# A nanobody against a Streptomyces stress response protein, substitution by substitution

The target, an Asp23/Gls24 family envelope stress response protein from Streptomyces (possibly one domain of it): MSTDVTERPPVRERGATTVADRVVAKISAQAAKEALGGVPEGGHRPHASVVVHRDAARISVSLELDYPTDVGRRCGAVRARVRGRVEELVGMEVHEVAVHVERLHSPRTAPAARKGRLA

The starting binder, a 118-residue nanobody: QVQLQESGGGLVQAGGSLRLSCAASGYDISDFINGWYRQAPGKEREFVAAIADDGSTLYADSVKGRFTISRDNAKNTVYLQMNSLKPEDTAVYYCAAIDLRRNLPTYWGQGTQVTVSS

In silico complex, binder last:
């Protein structure tokens, strides 16, 4: 069961630390997409926000999943891939990868937006 | 067909400067994250600096304020300006390209030696 489906990503103003955060965020978002094997039909690509302090990163990933699915297992895979890629590629310690599932997509209950697209 | 070729390494005294170049072919550097890594004898390869497709940069703490990564998209070349060099900066420096469109494959150059004498 995902308790994060309605949580929105944090909104941050631009500042000096956001330049470093954008490189890590790009790596994190792509790693999340890799762990998911793609993006749900009608959904959005994963998005990441990153706070970096003294060679350590706290990463927040927002994503969407197909339903039914093992949400816990898939979020675990995302956390592991994001951590691994960031540590491998930029050498940062990753203190946390928080995964927020913003939406669950159900093919059998075809949401109105999906029905309109398939017309 | 992706090729990365580093140049500009050499021997320099502590406090000196060097500029490394990475000439890329087979891809457009503006579509990738481009980075510099280094490996000292007996140590693991470590991250030095990166510049993303949007121009955002990231530096290892050990080089912040001393090193500057940049690029010239017209020449398809990435640079690393290294100032205030220290003996601990001695390493083989590699450029790398990270493809944001695929499963994050990393392409590596052959490396260029930088030696900083005290």
């Amino acid at each position: 069961m995902s308790t994060d489906v309605t949580e929105r990503p944090p909104v941050r103003e631009r500042g000096a630390t956001t330049v470093a955060d954008r490189v890590v965020a790009k790596i994190s978002a792509q790693a999340a997409k890799e762990a998911l094997g793609g993006v749900p039909e009608g959904g959005h690509r994963p998005h990441a926000s990153v706070v970096v302090h003294r060679d350590a990163a706290r990463i927040s990933v927002s994503l969407e999943l197909d339903y039914p699915t093992d949400v816990g297992r898939r979020c675990g895979a995302v956390r592991a891939r994001v951590r691994g890629r960031v540590e491998e590629l930029v050498g940062m310690e990753v203190h946390e990868v928080a995964v927020h599932v913003e939406r669950l997509h159900s093919p059998r209950t075809a949401p109105a937006a999906r029905k309109g697209r398939l017309a | 067909q992706v090729q990365l070729q580093e140049s500009g390494g050499g021997l320099v005294q502590a406090g000196g400067s060097l500029r490394l170049s990475c000439a890329a072919s087979g891809y457009d550097i503006s579509d990738f994250i481009n980075g510099w890594y280094r490996q000292a004898p007996g140590k693991e390869r470590e991250f030095v600096a990166a510049i993303a497709d949007d121009g955002s940069t990231l530096y290892a703490d050990s080089v912040k304020g001393r090193f500057t990564i940049s690029r010239d998209n017209a020449k398809n070349t990435v640079y690393l300006q290294m100032n205030s060099l220290k003996p601990e900066d001695t390493a083989v420096y590699y450029c790398a390209a990270i493809d944001l469109r695929r499963n994050l494959p990393t392409y590596w150059g052959q490396g260029t030696q930088v030696t900083v004498s005290s």

Residues are numbered sequentially along each chain, with no antibody numbering scheme. None of these nanobodies has been made or assayed, so every structure and binding effect here is a prediction.

The site is mostly helical. One target helix presents R22, V23, K26, I27, Q30, A31 and E34, another adds R85, L89 and V90, and nearby loops supply R54, D55 and M92. The nanobody meets this surface with its three CDR loops and with framework residues Y37, F47 and D61.

In each round, a script alters the working design, meaning the best one so far, and the variant replaces it only if it is a better predicted binder.

## Along the target's K26 helix

Round 1 makes L100M in CDR3, and predicted binding is essentially unchanged. The leucine rests against the target's K26, and methionine keeps that contact while also reaching Q30. Both side chains are nonpolar and can lie along the carbon stem of a lysine, which may explain the tie. L100 stays.

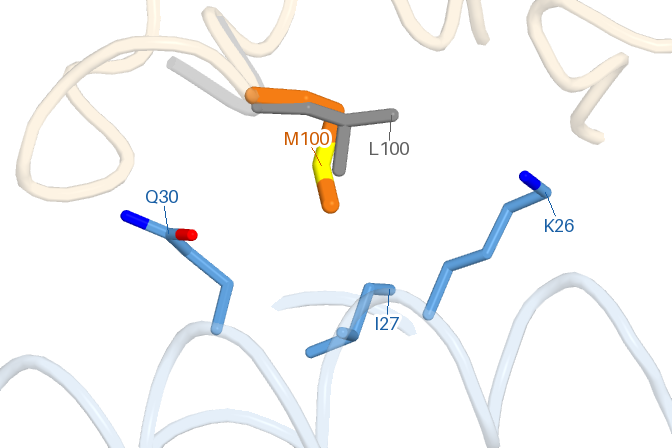
L100M beside target K26, I27 and Q30, with the old side chain in gray, the new one in orange and target residues in blue. In every panel, a dashed line is a polar contact in that particular model; the text counts only contacts that most of the models share.

Round 2 tries S56R in CDR2, which is computed to be strongly unfavorable. The small serine only grazes the target's V19, R22 and V23, and with arginine the complex can no longer be modelled reliably. A long, positive side chain next to R22 could cause both crowding and repulsion.

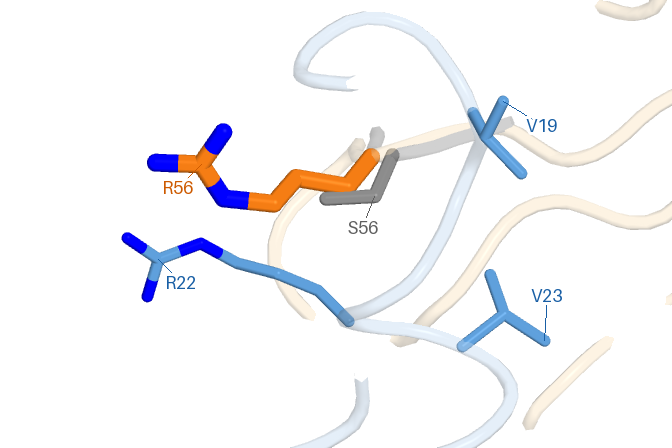
S56R with target V19, R22 and V23.

With A50K, also in CDR2, round 3 gives a much poorer predicted binder. Alanine sits just within reach of the target's V23, while the lysine variant finds no dependable binding position. The neighborhood is nonpolar, so lysine probably brings too much length and a charge with no partner.

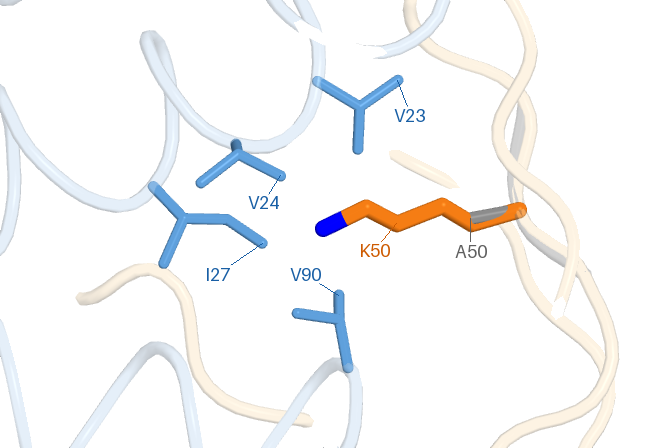
A50K laid onto the earlier design's pose, with target V23, V24, I27 and V90.

## The CDR3 tip and CDR2 residue 58

Round 4 combines N103G and L104A in CDR3, and predicted binding is weaker. N103 lies against the target's E34, while L104 covers Q30, A31, E34 and R85 and makes a backbone hydrogen bond with E34. Glycine and alanine leave only faint contacts. The binder also loses D54's salt bridge to K26 and R102's backbone hydrogen bond with Q30. Less buried surface is a likely cause, though the two substitutions cannot be separated here.

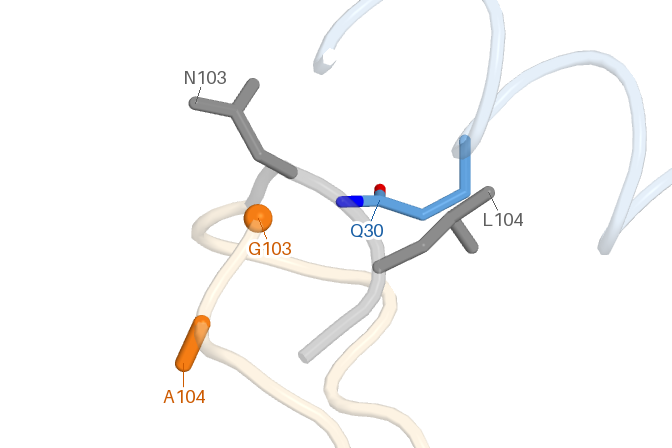
N103G and L104A near target Q30, with the old binder laid onto the new pose.

Round 5 pairs L58E in CDR2 with L104F in CDR3, and the result is computed to be highly unfavorable. No trustworthy pose emerges, so there are no new contacts to read. L58 normally nestles among the target's A20, V23, V90 and M92, where a carboxylate would be costly to bury. That makes glutamate a suspect, but this round alone cannot clear the phenylalanine.

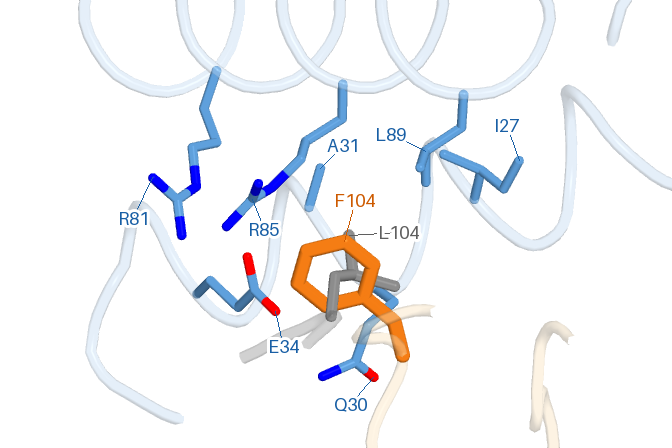
L104F with target I27, Q30, A31, E34, R81, R85 and L89.

## Around the target's R22 and K26

In round 6, D54N in CDR2 yields a poorer predicted binder. The binder's aspartate forms salt bridges with the target's R22 and K26, whereas asparagine merely brushes R22. Elsewhere, the binder's D53 moves against K26 and L100 gains a backbone hydrogen bond with target R45, while D61 leaves target D55. Since asparagine is about the size of aspartate, the missing negative charge is the likeliest explanation.

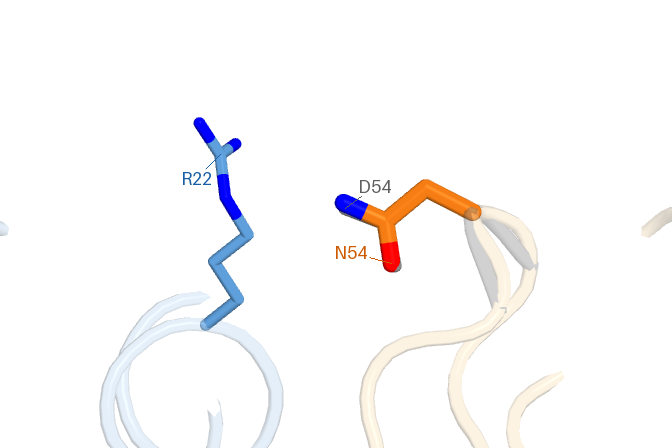
D54N near target R22, with the old binder laid onto the new pose.

Round 7 brings D54E together with I98N in CDR3, and predicted binding is far weaker. Glutamate keeps the salt bridge to the target's K26 but not the one to R22. Asparagine largely gives up the hydrophobic contact that I98 makes with target L89, and the binder's D61 again parts from D55. A longer acid and a polar replacement for isoleucine could each contribute.

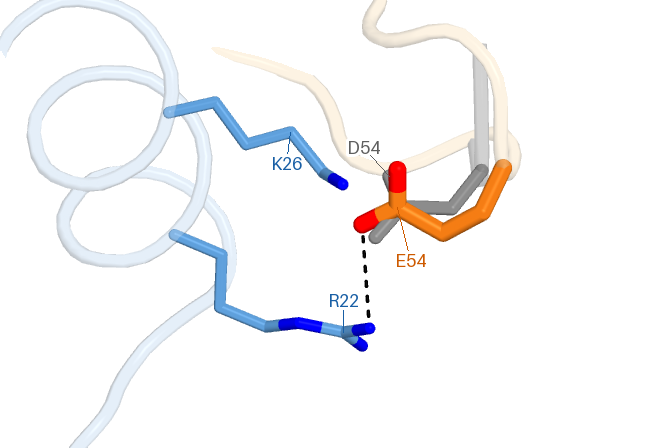
D54E with target R22 and K26.

Round 8 changes CDR3 with L100I and R102P, a pair computed to be unfavorable. Isoleucine loses leucine's hold on the target's K26 and only skims Q30. Proline sits loosely near Q30 and K33, without R102's backbone hydrogen bond to Q30, and the binder's D61 slips off D55. Both new residues restrict the backbone, so either might distort the loop.

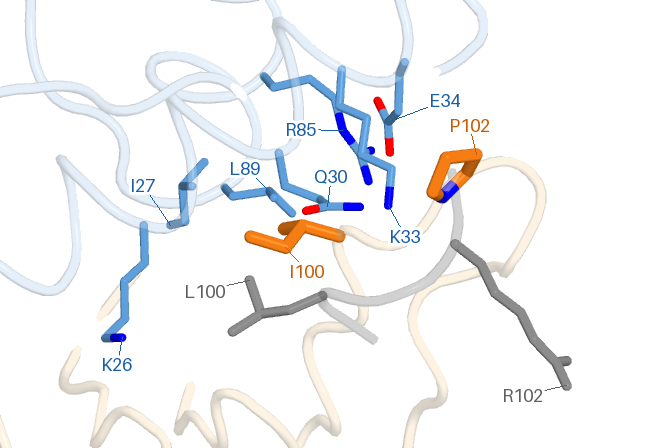
L100I and R102P with target K26, I27, Q30, K33, E34, R85 and L89, the old binder laid onto the new pose.

L58F and L100I, in round 9, make a poorer predicted binder. Phenylalanine still meets the target's A20, V23 and M92 but loses V90, and isoleucine again makes only light contact. The whole nanobody shifts: F47 reaches target G91, but A52's contact with K26, D54's salt bridge to K26 and D61's contact with D55 disappear. The ring may be too bulky for this patch, although L100I could be responsible too.

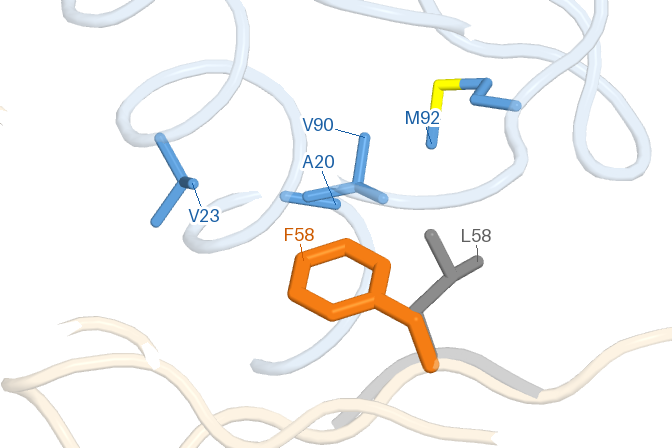
L58F with target A20, V23, V90 and M92, the old binder laid onto the new pose.

## Between the two helices, and along their edges

Round 10 joins N103G with L104F, and predicted binding is stronger. Phenylalanine retains leucine's neighbors on the target, Q30, A31, E34 and R85, and extends to I27 and L89, spanning both helices. Glycine makes little contact, and backbone hydrogen bonds are lost from binder residue 104 to E34 and from R102 to Q30. Both substitutions enter the working design.

This variant differs from round 4's only in having phenylalanine rather than alanine at 104, so the larger side chain matters, presumably by filling the space between the helices. Whether glycine helps is unresolved. The result also adds to the suspicion that L58E was the problem in round 5.

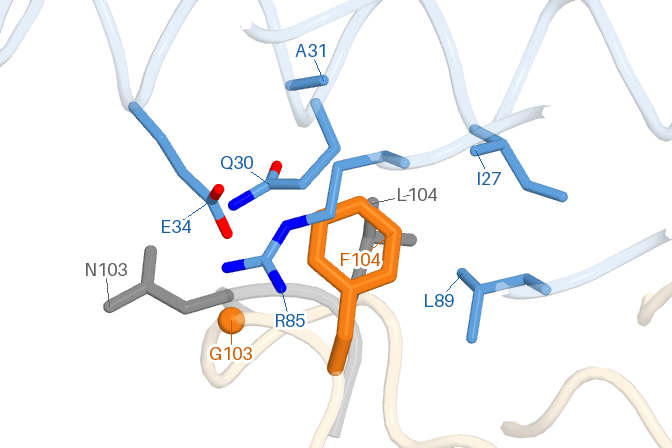
N103G and L104F with target I27, Q30, A31, E34, R85 and L89.

Round 11 tests D53Q in CDR2, which is computed to be about neutral. The salt bridge to the target's K26 fades to a glancing contact. Meanwhile, the binder's D61 moves away from the like-charged target D55 and pairs with target R54. That exchange may compensate, or the neighboring binder D54 may be partner enough for K26. The working design keeps D53.

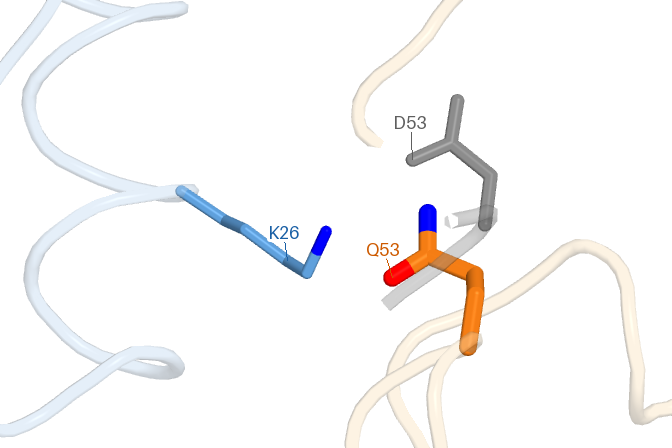
D53Q with target K26.

For T106F in CDR3, round 12 returns much weaker predicted binding. Threonine hardly reaches the target's L89, while phenylalanine settles against it. A new hydrophobic contact would ordinarily look helpful, so the contacts do not explain this result.

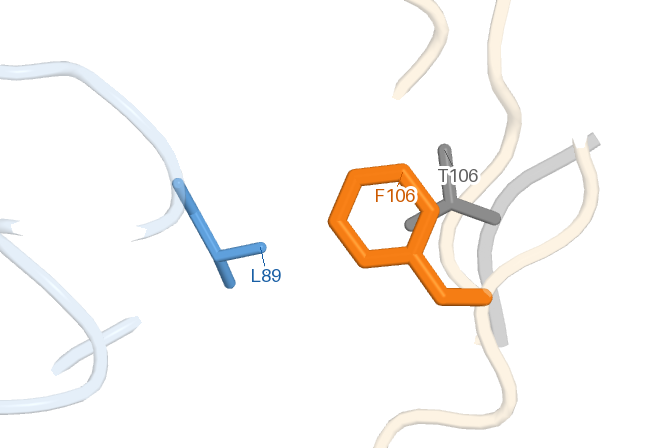
T106F with target L89.

Round 13 couples I33A in CDR1 with D54W in CDR2, producing a far poorer predicted binder. Its placement on the target is too uncertain to interpret. Alanine removes most of the side chain that leans on target I27, and tryptophan puts a large, uncharged ring where an acid faced R22 and K26. Either could be damaging.

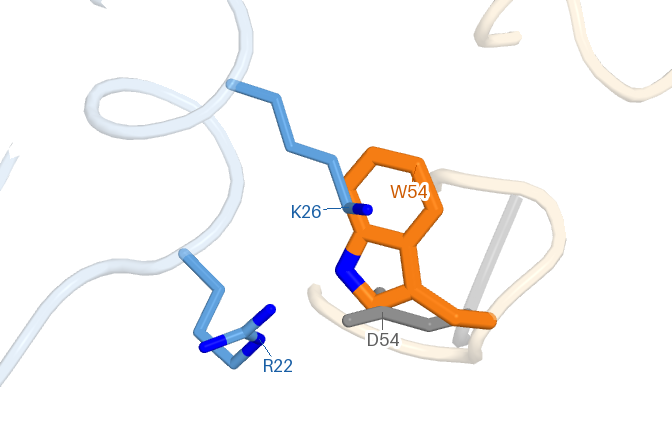
D54W laid onto the earlier design's pose, with target R22 and K26.

## The CDR3 loop and the rim of CDR2

F104R, in round 14, is computed to be unfavorable. Phenylalanine's broad contact across both target helices shrinks to a slight touch on E34. Arginine might seem a natural partner for that glutamate, but no salt bridge forms. The space appears to suit a nonpolar group better, and the target's R85 may repel another positive charge.

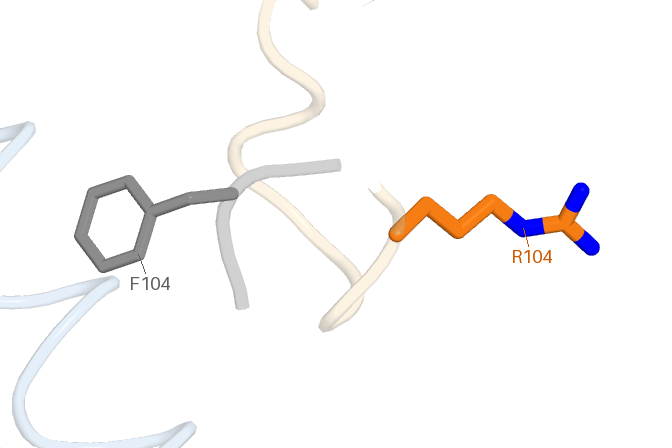
F104R with the old binder laid onto the new pose and no target residue close enough to draw.

Round 15 introduces S56Q and F104Y, and predicted binding is much weaker. Glutamine lies against the target's R22, as serine does in the working design. Tyrosine holds on to E34, R85 and L89 but loses I27, Q30 and A31, and the binder's D54 sits less snugly on K26. The added hydroxyl may push the ring away from that helix, though S56Q could share the blame.

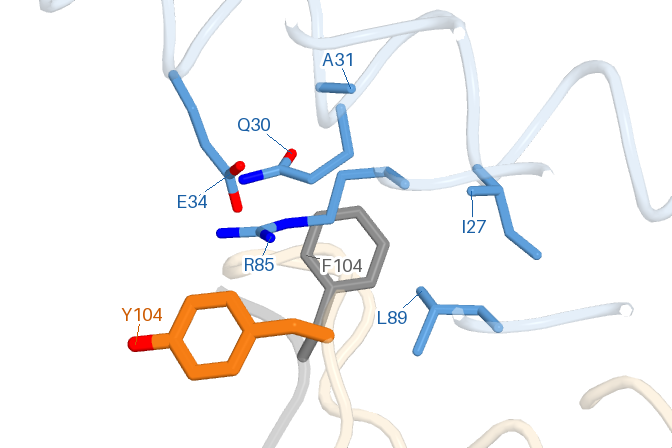
F104Y with target I27, Q30, A31, E34, R85 and L89.

Round 16 makes L100Q, and the variant is a much poorer predicted binder. In the working design, L100 lies across the target's K26, I27 and Q30, whereas glutamine only grazes K26 and Q30. Methionine, of similar length, was tolerated in round 1, which suggests that this position needs nonpolar surface.

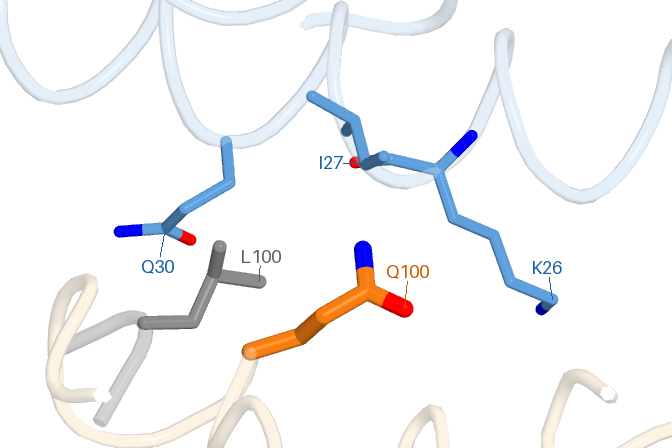
L100Q with target K26, I27 and Q30.

Round 17 tries P105K in CDR3, and it is computed to be favorable. Neither proline nor lysine makes lasting contact with the target, and the binder's D61 loses its contact with target D55. These contacts do not account for the gain. Removing proline might let the loop relax around F104, but that is conjecture. K105 joins the working design.

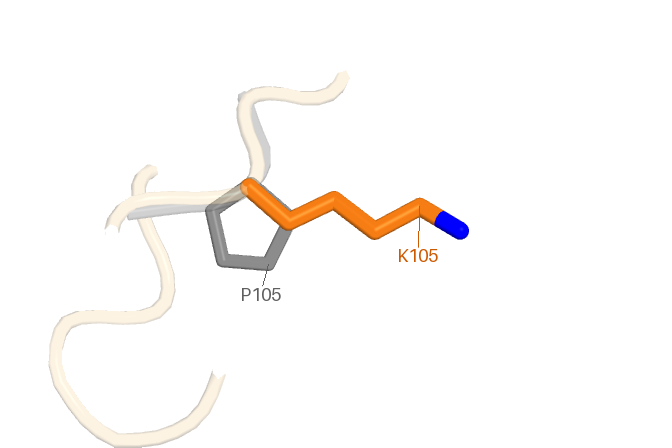
P105K, with no target residue close enough to draw.

In round 18, S56Y and T57V in CDR2 leave predicted binding weaker. Tyrosine presses against the target's R22, which serine only brushes in this model. Valine stays loosely near V23 and loses threonine's light touch on D21. The binder's D61 also gives up its close contact with target R54 and its backbone hydrogen bond with D55. Every variant with a larger residue at 56 has fared worse, hinting at limited room, but only S56R was tried alone.

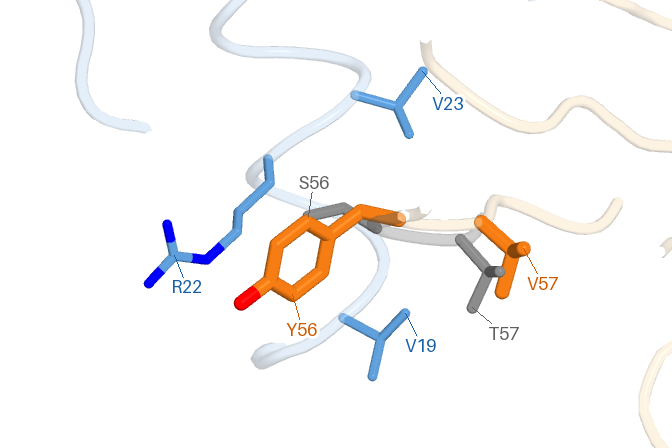
S56Y and T57V with target V19, R22 and V23.

## The whole interface

The best design overall comes from round 17 and carries N103G, L104F and P105K. It is a far better predicted binder than the starting nanobody, and its interface is modelled with confidence.

Its sequence: QVQLQESGGGLVQAGGSLRLSCAASGYDISDFINGWYRQAPGKEREFVAAIADDGSTLYADSVKGRFTISRDNAKNTVYLQMNSLKPEDTAVYYCAAIDLRRGFKTYWGQGTQVTVSS

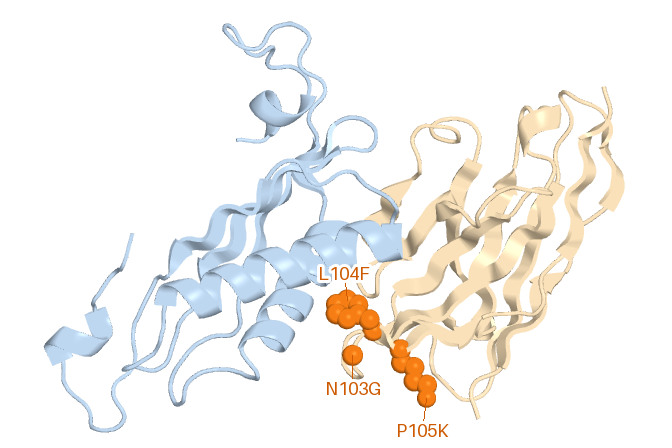
The final complex, with the target in pale blue, the binder in pale orange and side chains that differ from the start as orange spheres.

## What this target wants

The predictions favor nonpolar side chains along the two helices. Phenylalanine at binder position 104 spans the target's I27, A31 and L89, outperforming alanine and arginine. Position 100 suits leucine or methionine against K26 and Q30. The binder's L58 and F47 cover the patch around V90, I33 meets I27, and I98 meets L89. Of these, F47 was never varied and the others changed only in pairs, so their individual importance is less certain.

Among polar contacts, the predictions favor aspartate at binder position 54, facing the target's K26, while the charge at 53 appears dispensable. The final model also has hydrogen bonds from binder Y37 to the backbone of L89 and from G103 to R85, plus a salt bridge from D61 to target R54. Lysine is preferred to proline at 105, for reasons the contacts leave open.

The predictions argue against long, positive side chains at binder positions 50 and 56, glutamine at 100, phenylalanine at 106 and, more tentatively, a buried acid at 58. They favor a binder that fills the space between the helices with nonpolar surface and keeps an acid beside K26.